# Changing an antibody Fv against the toxin HicA

Target, toxin HicA from the Microgenomates group: MSKLPFLKSREVLSLLFACGFEKVCTTGSHIRLRKGKHLVTVAFHSKGSIPVGTLKSIIRQSGLTQEEFFKRKP

Starting Fv, numbered sequentially along each chain: VH: QVQLVQSGAEVKKPGASVKVSCKAFGYTFTSNAIHWVRQAPGQGLEWVGWIYPYSGLTNYAQKFQGRVTMTRDTSISTAYMELSRLRSDDTAVYYCARLDKEEMNLDIWGQGTMVTVSS VL: DIQMTQSPSSVSASVGDRVTIACRASESIIVGVNWYQQRPGKAPQLLIYAADNLQSGVPSRFSGSGSGTDFTLTINSLQPEDFATYYCQQLLSPPYTFGGGTKLEIK

Here is the predicted structure of the unmutated complex.
Amino acid sequence: MSKLPFLKSREVLSLLFACGFEKVCTTGSHIRLRKGKHLVTVAFHSKGSIPVGTLKSIIRQSGLTQEEFFKRKP
Amino acid sequence: QVQLVQSGAEVKKPGASVKVSCKAFGYTFTSNAIHWVRQAPGQGLEWVGWIYPYSGLTNYAQKFQGRVTMTRDTSISTAYMELSRLRSDDTAVYYCARLDKEEMNLDIWGQGTMVTVSS
Amino acid sequence: DIQMTQSPSSVSASVGDRVTIACRASESIIVGVNWYQQRPGKAPQLLIYAADNLQSGVPSRFSGSGSGTDFTLTINSLQPEDFATYYCQQLLSPPYTFGGGTKLEIK
Repeated sequence: MSKLPFLKSREVLSLLFACGFEKVCTTGSHIRLRKGKHLVTVAFHSKGSIPVGTLKSIIRQSGLTQEEFFKRKP
Repeated sequence: QVQLVQSGAEVKKPGASVKVSCKAFGYTFTSNAIHWVRQAPGQGLEWVGWIYPYSGLTNYAQKFQGRVTMTRDTSISTAYMELSRLRSDDTAVYYCARLDKEEMNLDIWGQGTMVTVSS
Repeated sequence: DIQMTQSPSSVSASVGDRVTIACRASESIIVGVNWYQQRPGKAPQLLIYAADNLQSGVPSRFSGSGSGTDFTLTINSLQPEDFATYYCQQLLSPPYTFGGGTKLEIK
């Protein structure tokens, strides 16, 4: 049972971009991204880590496994 | 020391192709995207595209779609940009730059490769 | 495509002056913009990232500010080595556009 690392919103965006996601729109602090049929929403903060539960939700929405998301296996 | 070292200047005729190389030193090449940016003489910076060396995934500015191909050879930590059907307005210095994936910026730049297209 | 508009396109200033350079985006860049310095004949160098963070090794006379669509680079007490061209860039949506540049010249 492995624990998710603490990531900043900016780093999560970078990882999603590296996996082929692209911004669709921005509403307030929320960035909506798409890759094919997968839609992911990231609530952006300039500082601090995102909550672990939020990171789990982002990975689930992306359709990626944790290995793909963290080890860059698209 | 982290650095990107690019291939030397090229002189080409219209209609030809050019392939510029960008060799990475001092970090894990596959961990960061490589962006390509060009600058025509006396002009500003223009984004061409990026390649993610781990996967080979690319993203090109629409302006270059169909004429640019970005590749990499992970065994020698080298990224490539090939531009085909060259025109005189492709004359520029072509830079490669590393994306700092944690902070989302271009933190390390190659020295640039001058590509001159003249008839 | 996100348009990035810099102003002024050039500015003349003296050593010791305070200079402000503006960058305006055609839509909100909530992640902030990056600023690059390019000295004549050299590759660009990262100066400021995410609107207001100084890159390691950059002198404290440089500062960035702004949010949404309006961003500013300020140089307090210009030094001779600061005469260069400055570019802003967004990395939110491809194509990852740069501003047109601001050339800072000695008066």

Every structure and binding outcome described here was computed rather than measured.

## Design 1: Heavy Y54N and E103G

Heavy Y54N in CDR-H2 and heavy E103G in CDR-H3 were together expected to hurt binding greatly relative to the start. Heavy Y54 had only grazed target K71 and K73, whereas heavy E103 had formed a salt bridge with target K8. The variant could not be placed reliably on the target. Glycine removes the charge and loosens the loop, a plausible cause, although neither change was isolated here. The start remained the running best.

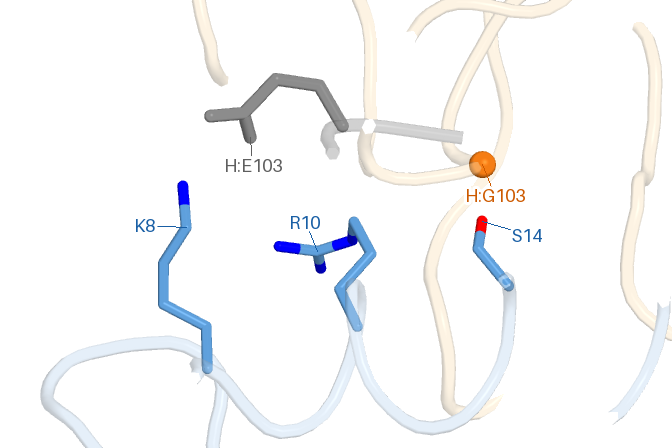
Heavy E103G is laid onto the earlier design's pose, with the old side chain gray, the new residue orange and target K8, R10 and S14 blue. Each close-up shows one of several predicted models, with close polar atoms joined by dashes; the description keeps to bonds found in a majority of the models.

## Design 2: Heavy E103I and light E27W

Pairing heavy E103I with light E27W in CDR-L1 was expected to hurt severely, and the start was kept. Both glutamates had made salt bridges, heavy E103 with target K8 and light E27 with target K23. No dependable binding arrangement emerged for the variant. Neither isoleucine nor tryptophan can balance a lysine's positive charge, which may explain the loss.

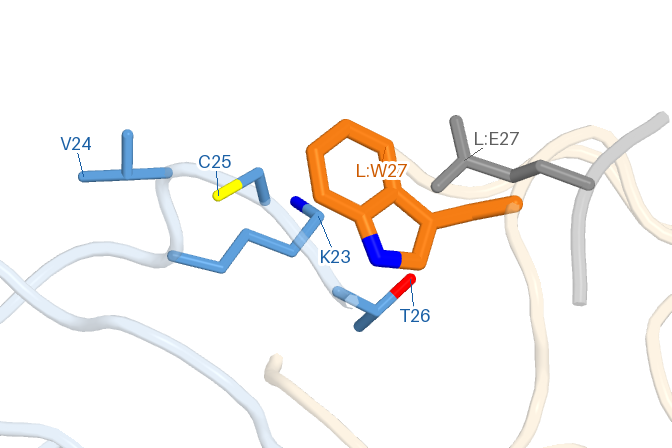
Light E27W is shown with target K23, V24, C25 and T26.

## Design 3: Heavy Y54M and N105S

The combination of heavy Y54M and heavy N105S was expected to help, and it became the running best. At heavy 54, tyrosine's faint contact with target K71 and K73 gave way to an equally faint one between methionine and target K71 and P74. Heavy 105, in CDR-H3, had no lasting contact before or after. These contacts did not explain the gain.

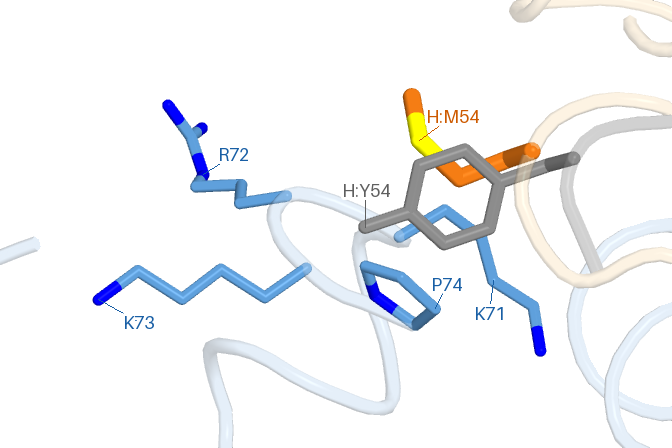
Heavy Y54M appears with target K71, R72, K73 and P74.

## Design 4: Heavy K101M

On its own, heavy K101M in CDR-H3 was expected to help, so it joined the running best. The lysine had made a backbone hydrogen bond to target S14. Methionine kept that bond and also lay against target S14 and L15, while heavy M104 gained contact with target L13. These target residues are helical, and a flexible nonpolar side chain probably suited the surface around the leucine better than a charged one.

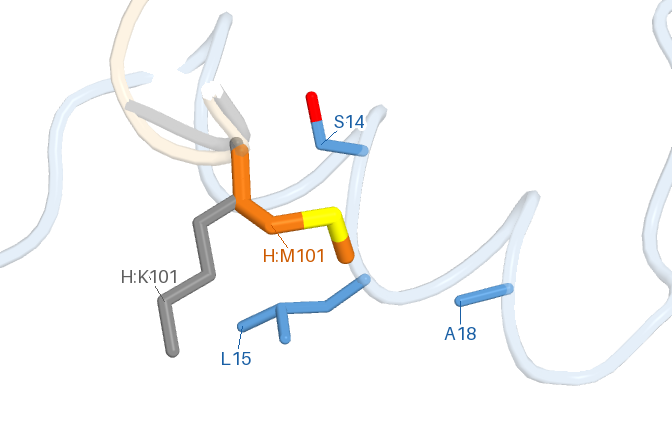
Heavy K101M is shown with target S14, L15 and A18.

## Design 5: Heavy S55D and D100G

Heavy S55D in CDR-H2, combined with heavy D100G in CDR-H3, was expected to hurt and was not carried forward. Heavy D55 formed a salt bridge with target K71, where serine had had no stable partner. However, heavy G100 lost the aspartate's marginal contact with target S14, and the bridge between heavy E103 and target K8 disappeared. Glycine may have unsettled CDR-H3, costing more than the new charge pair supplied.

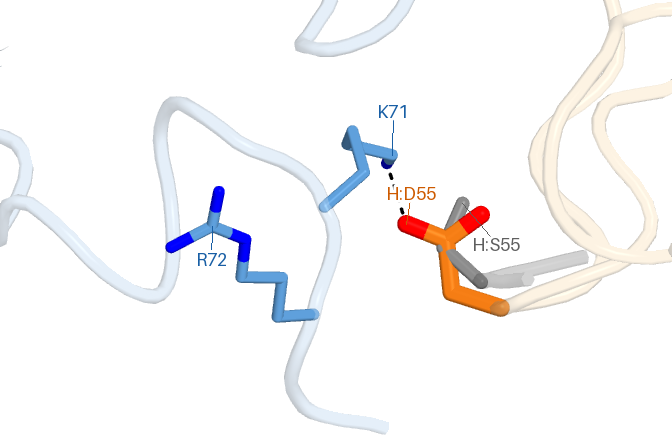
Heavy S55D is drawn with target K71 and R72.

## Design 6: Heavy M101Y and light L91Y

Introducing heavy M101Y alongside light L91Y in CDR-L3 was expected to hurt greatly, leaving design 4 as the running best. Heavy M101 had rested against target S14 and L15, and light L91 had just reached target F17. The variant's position on the target was uncertain. Either rigid ring may have been too bulky for its site.

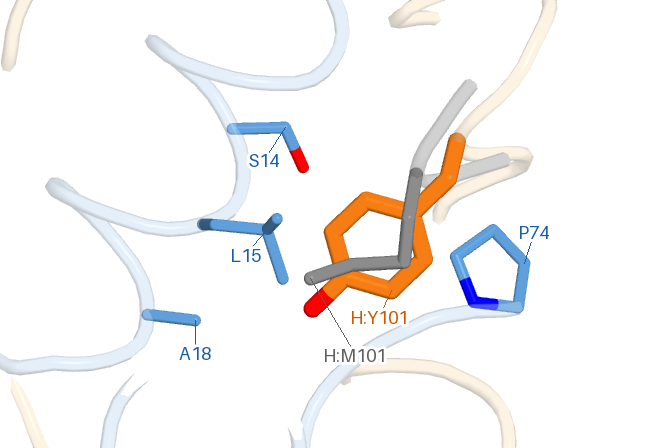
Heavy M101Y appears with target S14, L15, A18 and P74.

## Design 7: Light E27R and L91I

Light E27R and light L91I were jointly expected to hurt badly, and both were dropped. With no reliable complex, only the old contacts offered clues. Arginine put a positive charge where glutamate had paired with target K23, making repulsion a reasonable suspect. Light L91 had only brushed target F17, but isoleucine's different branching could also have disturbed the loop.

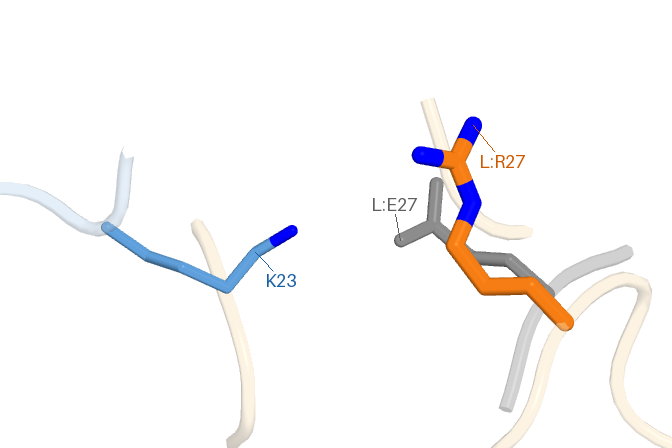
Light E27R is shown with target K23.

## Design 8: Light L92V

The single change light L92V, in CDR-L3, was expected to hurt severely and was discarded. Leucine had packed against target K23, and the valine variant found no convincing placement. A lysine offers a hydrocarbon stem as well as a charged tip. Valine, shorter than leucine and branched nearer the backbone, may have failed to reach that stem or altered the loop's shape.

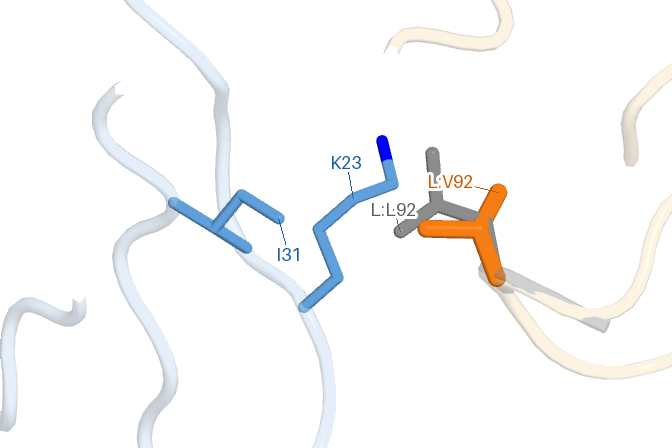
Light L92V is drawn with target K23 and I31.

## Design 9: Heavy W50Y and light I30F

Together, heavy W50Y in CDR-H2 and light I30F in CDR-L1 were expected to hurt greatly, so the running best stood. Heavy W50 had covered target F17 and A18, whereas the smaller tyrosine merely skimmed F17. Light F30 kept isoleucine's contacts with target T26, I31 and F44 but lost S29. Elsewhere, heavy L57 parted from target C19, heavy E103 from target K8 and heavy M104 from target L13. Such scattered losses suggested that the Fv sat differently, though either change could have been responsible.

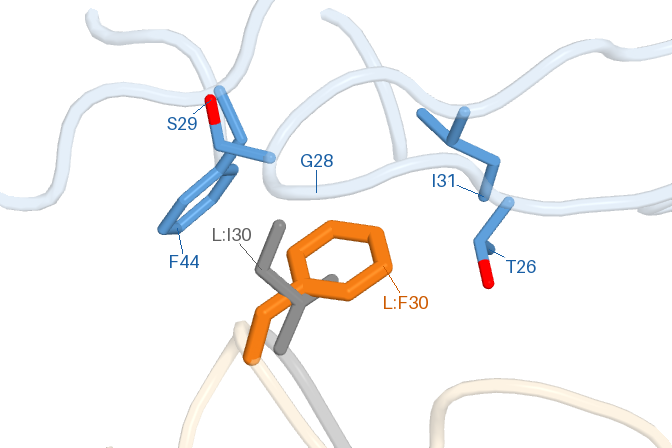
Light I30F appears with target T26, G28, S29, I31 and F44.

## Design 10: Heavy Y52R and E103K

Heavy Y52R in CDR-H2, made with heavy E103K, was expected to hurt by a wide margin, and neither was kept. Heavy R52 preserved tyrosine's packing against target A18, hydrogen-bonded to its backbone and reached target P74. Heavy K103 lost the bridge to target K8 and scarcely met target R10. Light S93 gained contact with target K23, but heavy W50 lost target F17 and heavy M104 lost target L13. Added positive charge near target K8, R10 and R72 probably outweighed the gains.

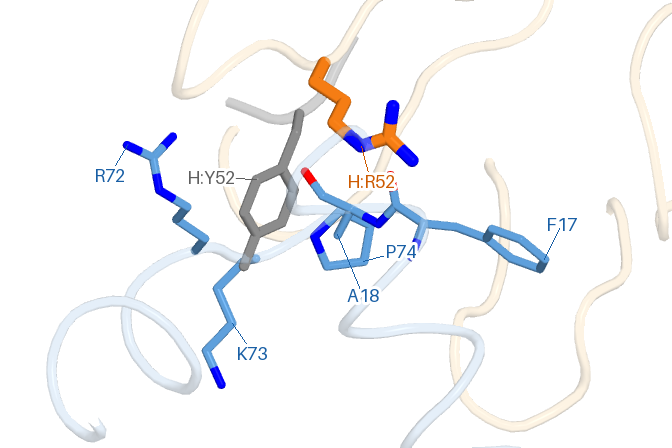
Heavy Y52R is shown with target F17, A18, R72, K73 and P74.

## Design 11: Heavy Y52F

Heavy Y52F was expected to make little difference, and design 4 stayed the running best. Phenylalanine sat against target A18 as tyrosine had, suggesting that the hydroxyl group contributed little.

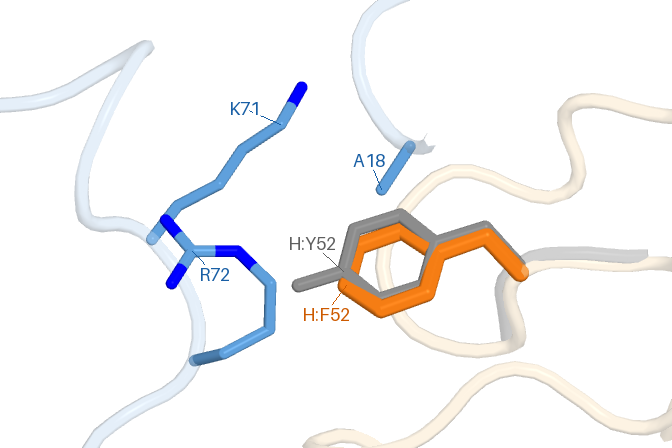
Heavy Y52F is drawn with target A18, K71 and R72.

## Design 12: Heavy M54N and E102A

Combining heavy M54N with heavy E102A in CDR-H3 was expected neither to help nor to hurt appreciably, and the pair was not adopted. Heavy M54 had no persistent contact in the running best, while asparagine hydrogen-bonded to the backbone of target K71 and leaned on target R72. Heavy E102 had packed against target E11 despite their like charges. Alanine removed that repulsion but only grazed target K8, R10 and E11, and heavy M104 lost target L13. Gains and losses may have cancelled.

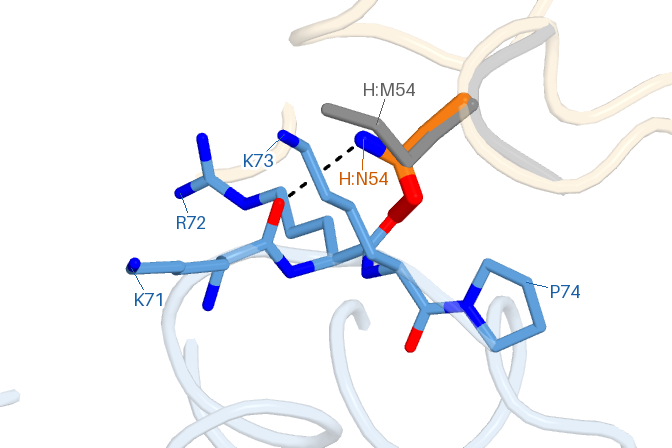
Heavy M54N appears with target K71, R72, K73 and P74.

## Design 13: Heavy M54N

Made alone, heavy M54N was expected to leave binding about the same, so methionine stayed. Asparagine again bonded to the backbone of target K71, this time also packing against that residue. An exposed hydrogen bond competes with water, which may be why it brought no clear benefit. Comparison with design 12 implied that heavy E102A was also roughly neutral.

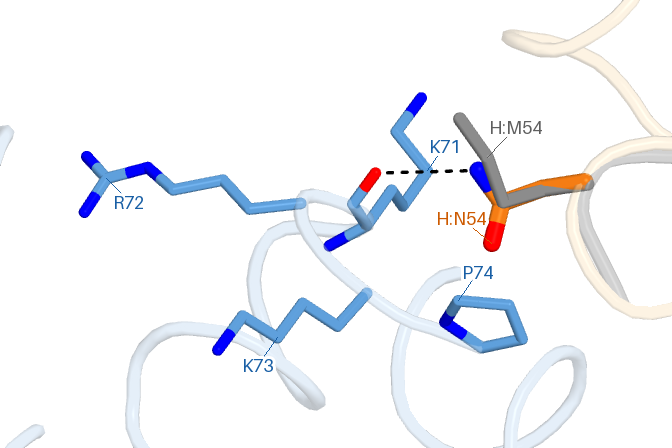
Heavy M54N is shown with target K71 through P74.

## Design 14: Heavy M54W and light A50K

Heavy M54W with light A50K in CDR-L2 was expected to hurt greatly, and the running best was unchanged. Heavy M54 had lacked a steady partner, and light A50 had lightly touched target R10. The variant gave no trustworthy complex. Lysine may have repelled that arginine, or tryptophan may have crowded its surroundings.

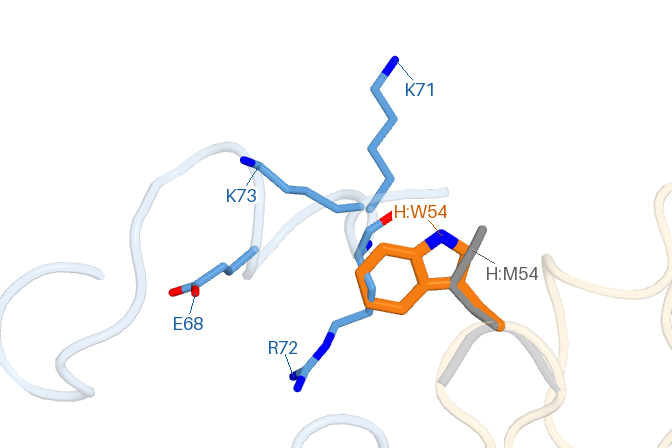
Heavy M54W is laid onto the earlier design's pose, with target E68, K71, R72 and K73.

## Design 15: Heavy A33L and Y52D

Heavy A33L in CDR-H1 and heavy Y52D were together expected to help, giving a new running best. Heavy A33 had made no steady contact, but leucine reached target A18. Heavy 52 gave up its own packing against A18 for a salt bridge with target R72, and heavy M101 also gained contact with that arginine. Leucine apparently took over the nonpolar role while aspartate supplied a complementary charge, although neither change was tested alone.

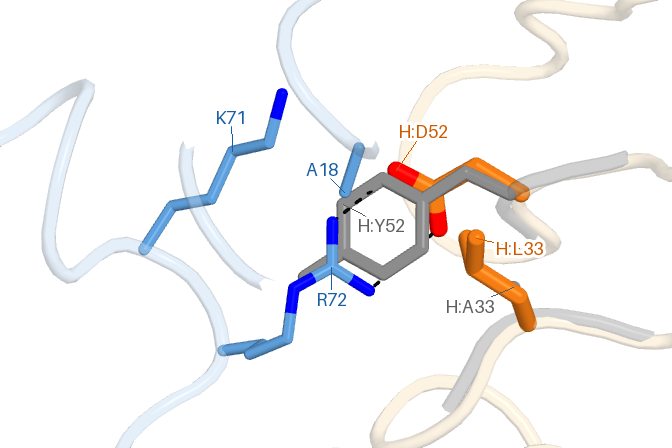
Heavy Y52D and A33L are drawn with target A18, K71 and R72.

## The final design and what HicA favored

Design 15 was the overall best, with predicted binding far better than the start's and a confidently modelled interface. It carried heavy A33L, Y52D, Y54M, K101M and N105S, with the light chain unchanged.

Final Fv: VH: QVQLVQSGAEVKKPGASVKVSCKAFGYTFTSNLIHWVRQAPGQGLEWVGWIDPMSGLTNYAQKFQGRVTMTRDTSISTAYMELSRLRSDDTAVYYCARLDMEEMSLDIWGQGTMVTVSS VL: DIQMTQSPSSVSASVGDRVTIACRASESIIVGVNWYQQRPGKAPQLLIYAADNLQSGVPSRFSGSGSGTDFTLTINSLQPEDFATYYCQQLLSPPYTFGGGTKLEIK

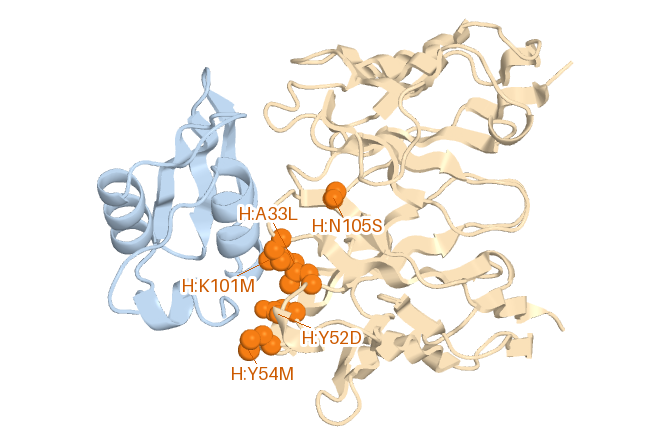
The whole final complex is shown with the target pale blue, the binder pale orange and side chains that differ from the start as orange spheres.

The predictions favored nonpolar side chains over the target's helical surface: heavy M101 on S14 and L15, heavy W50 on F17 and A18, and heavy L33 on A18. Around that patch they favored acids facing basic target residues, with heavy E103 at K8 and R10, heavy D52 at R72, and light E27 at K23. Light L92 also packed against target K23, and even valine was a poor substitute. Light I30 covered target T26, S29, I31 and F44. Heavy N59 and light P94 at target E22, heavy M104 at target R10 and light V31 at target F44 made further contacts but were never varied.

The predictions tolerated asparagine at heavy 54 and, alongside it, alanine at heavy 102. They argued against removing the acids at heavy 103 or light 27, adding positive charge at heavy 52 or light 50, shrinking heavy W50, placing glycine in CDR-H3, and exchanging aliphatic interface residues for aromatic ones. Those warnings came from paired changes, so each was less certain than the preferences for methionine over lysine at heavy 101 and leucine over valine at light 92.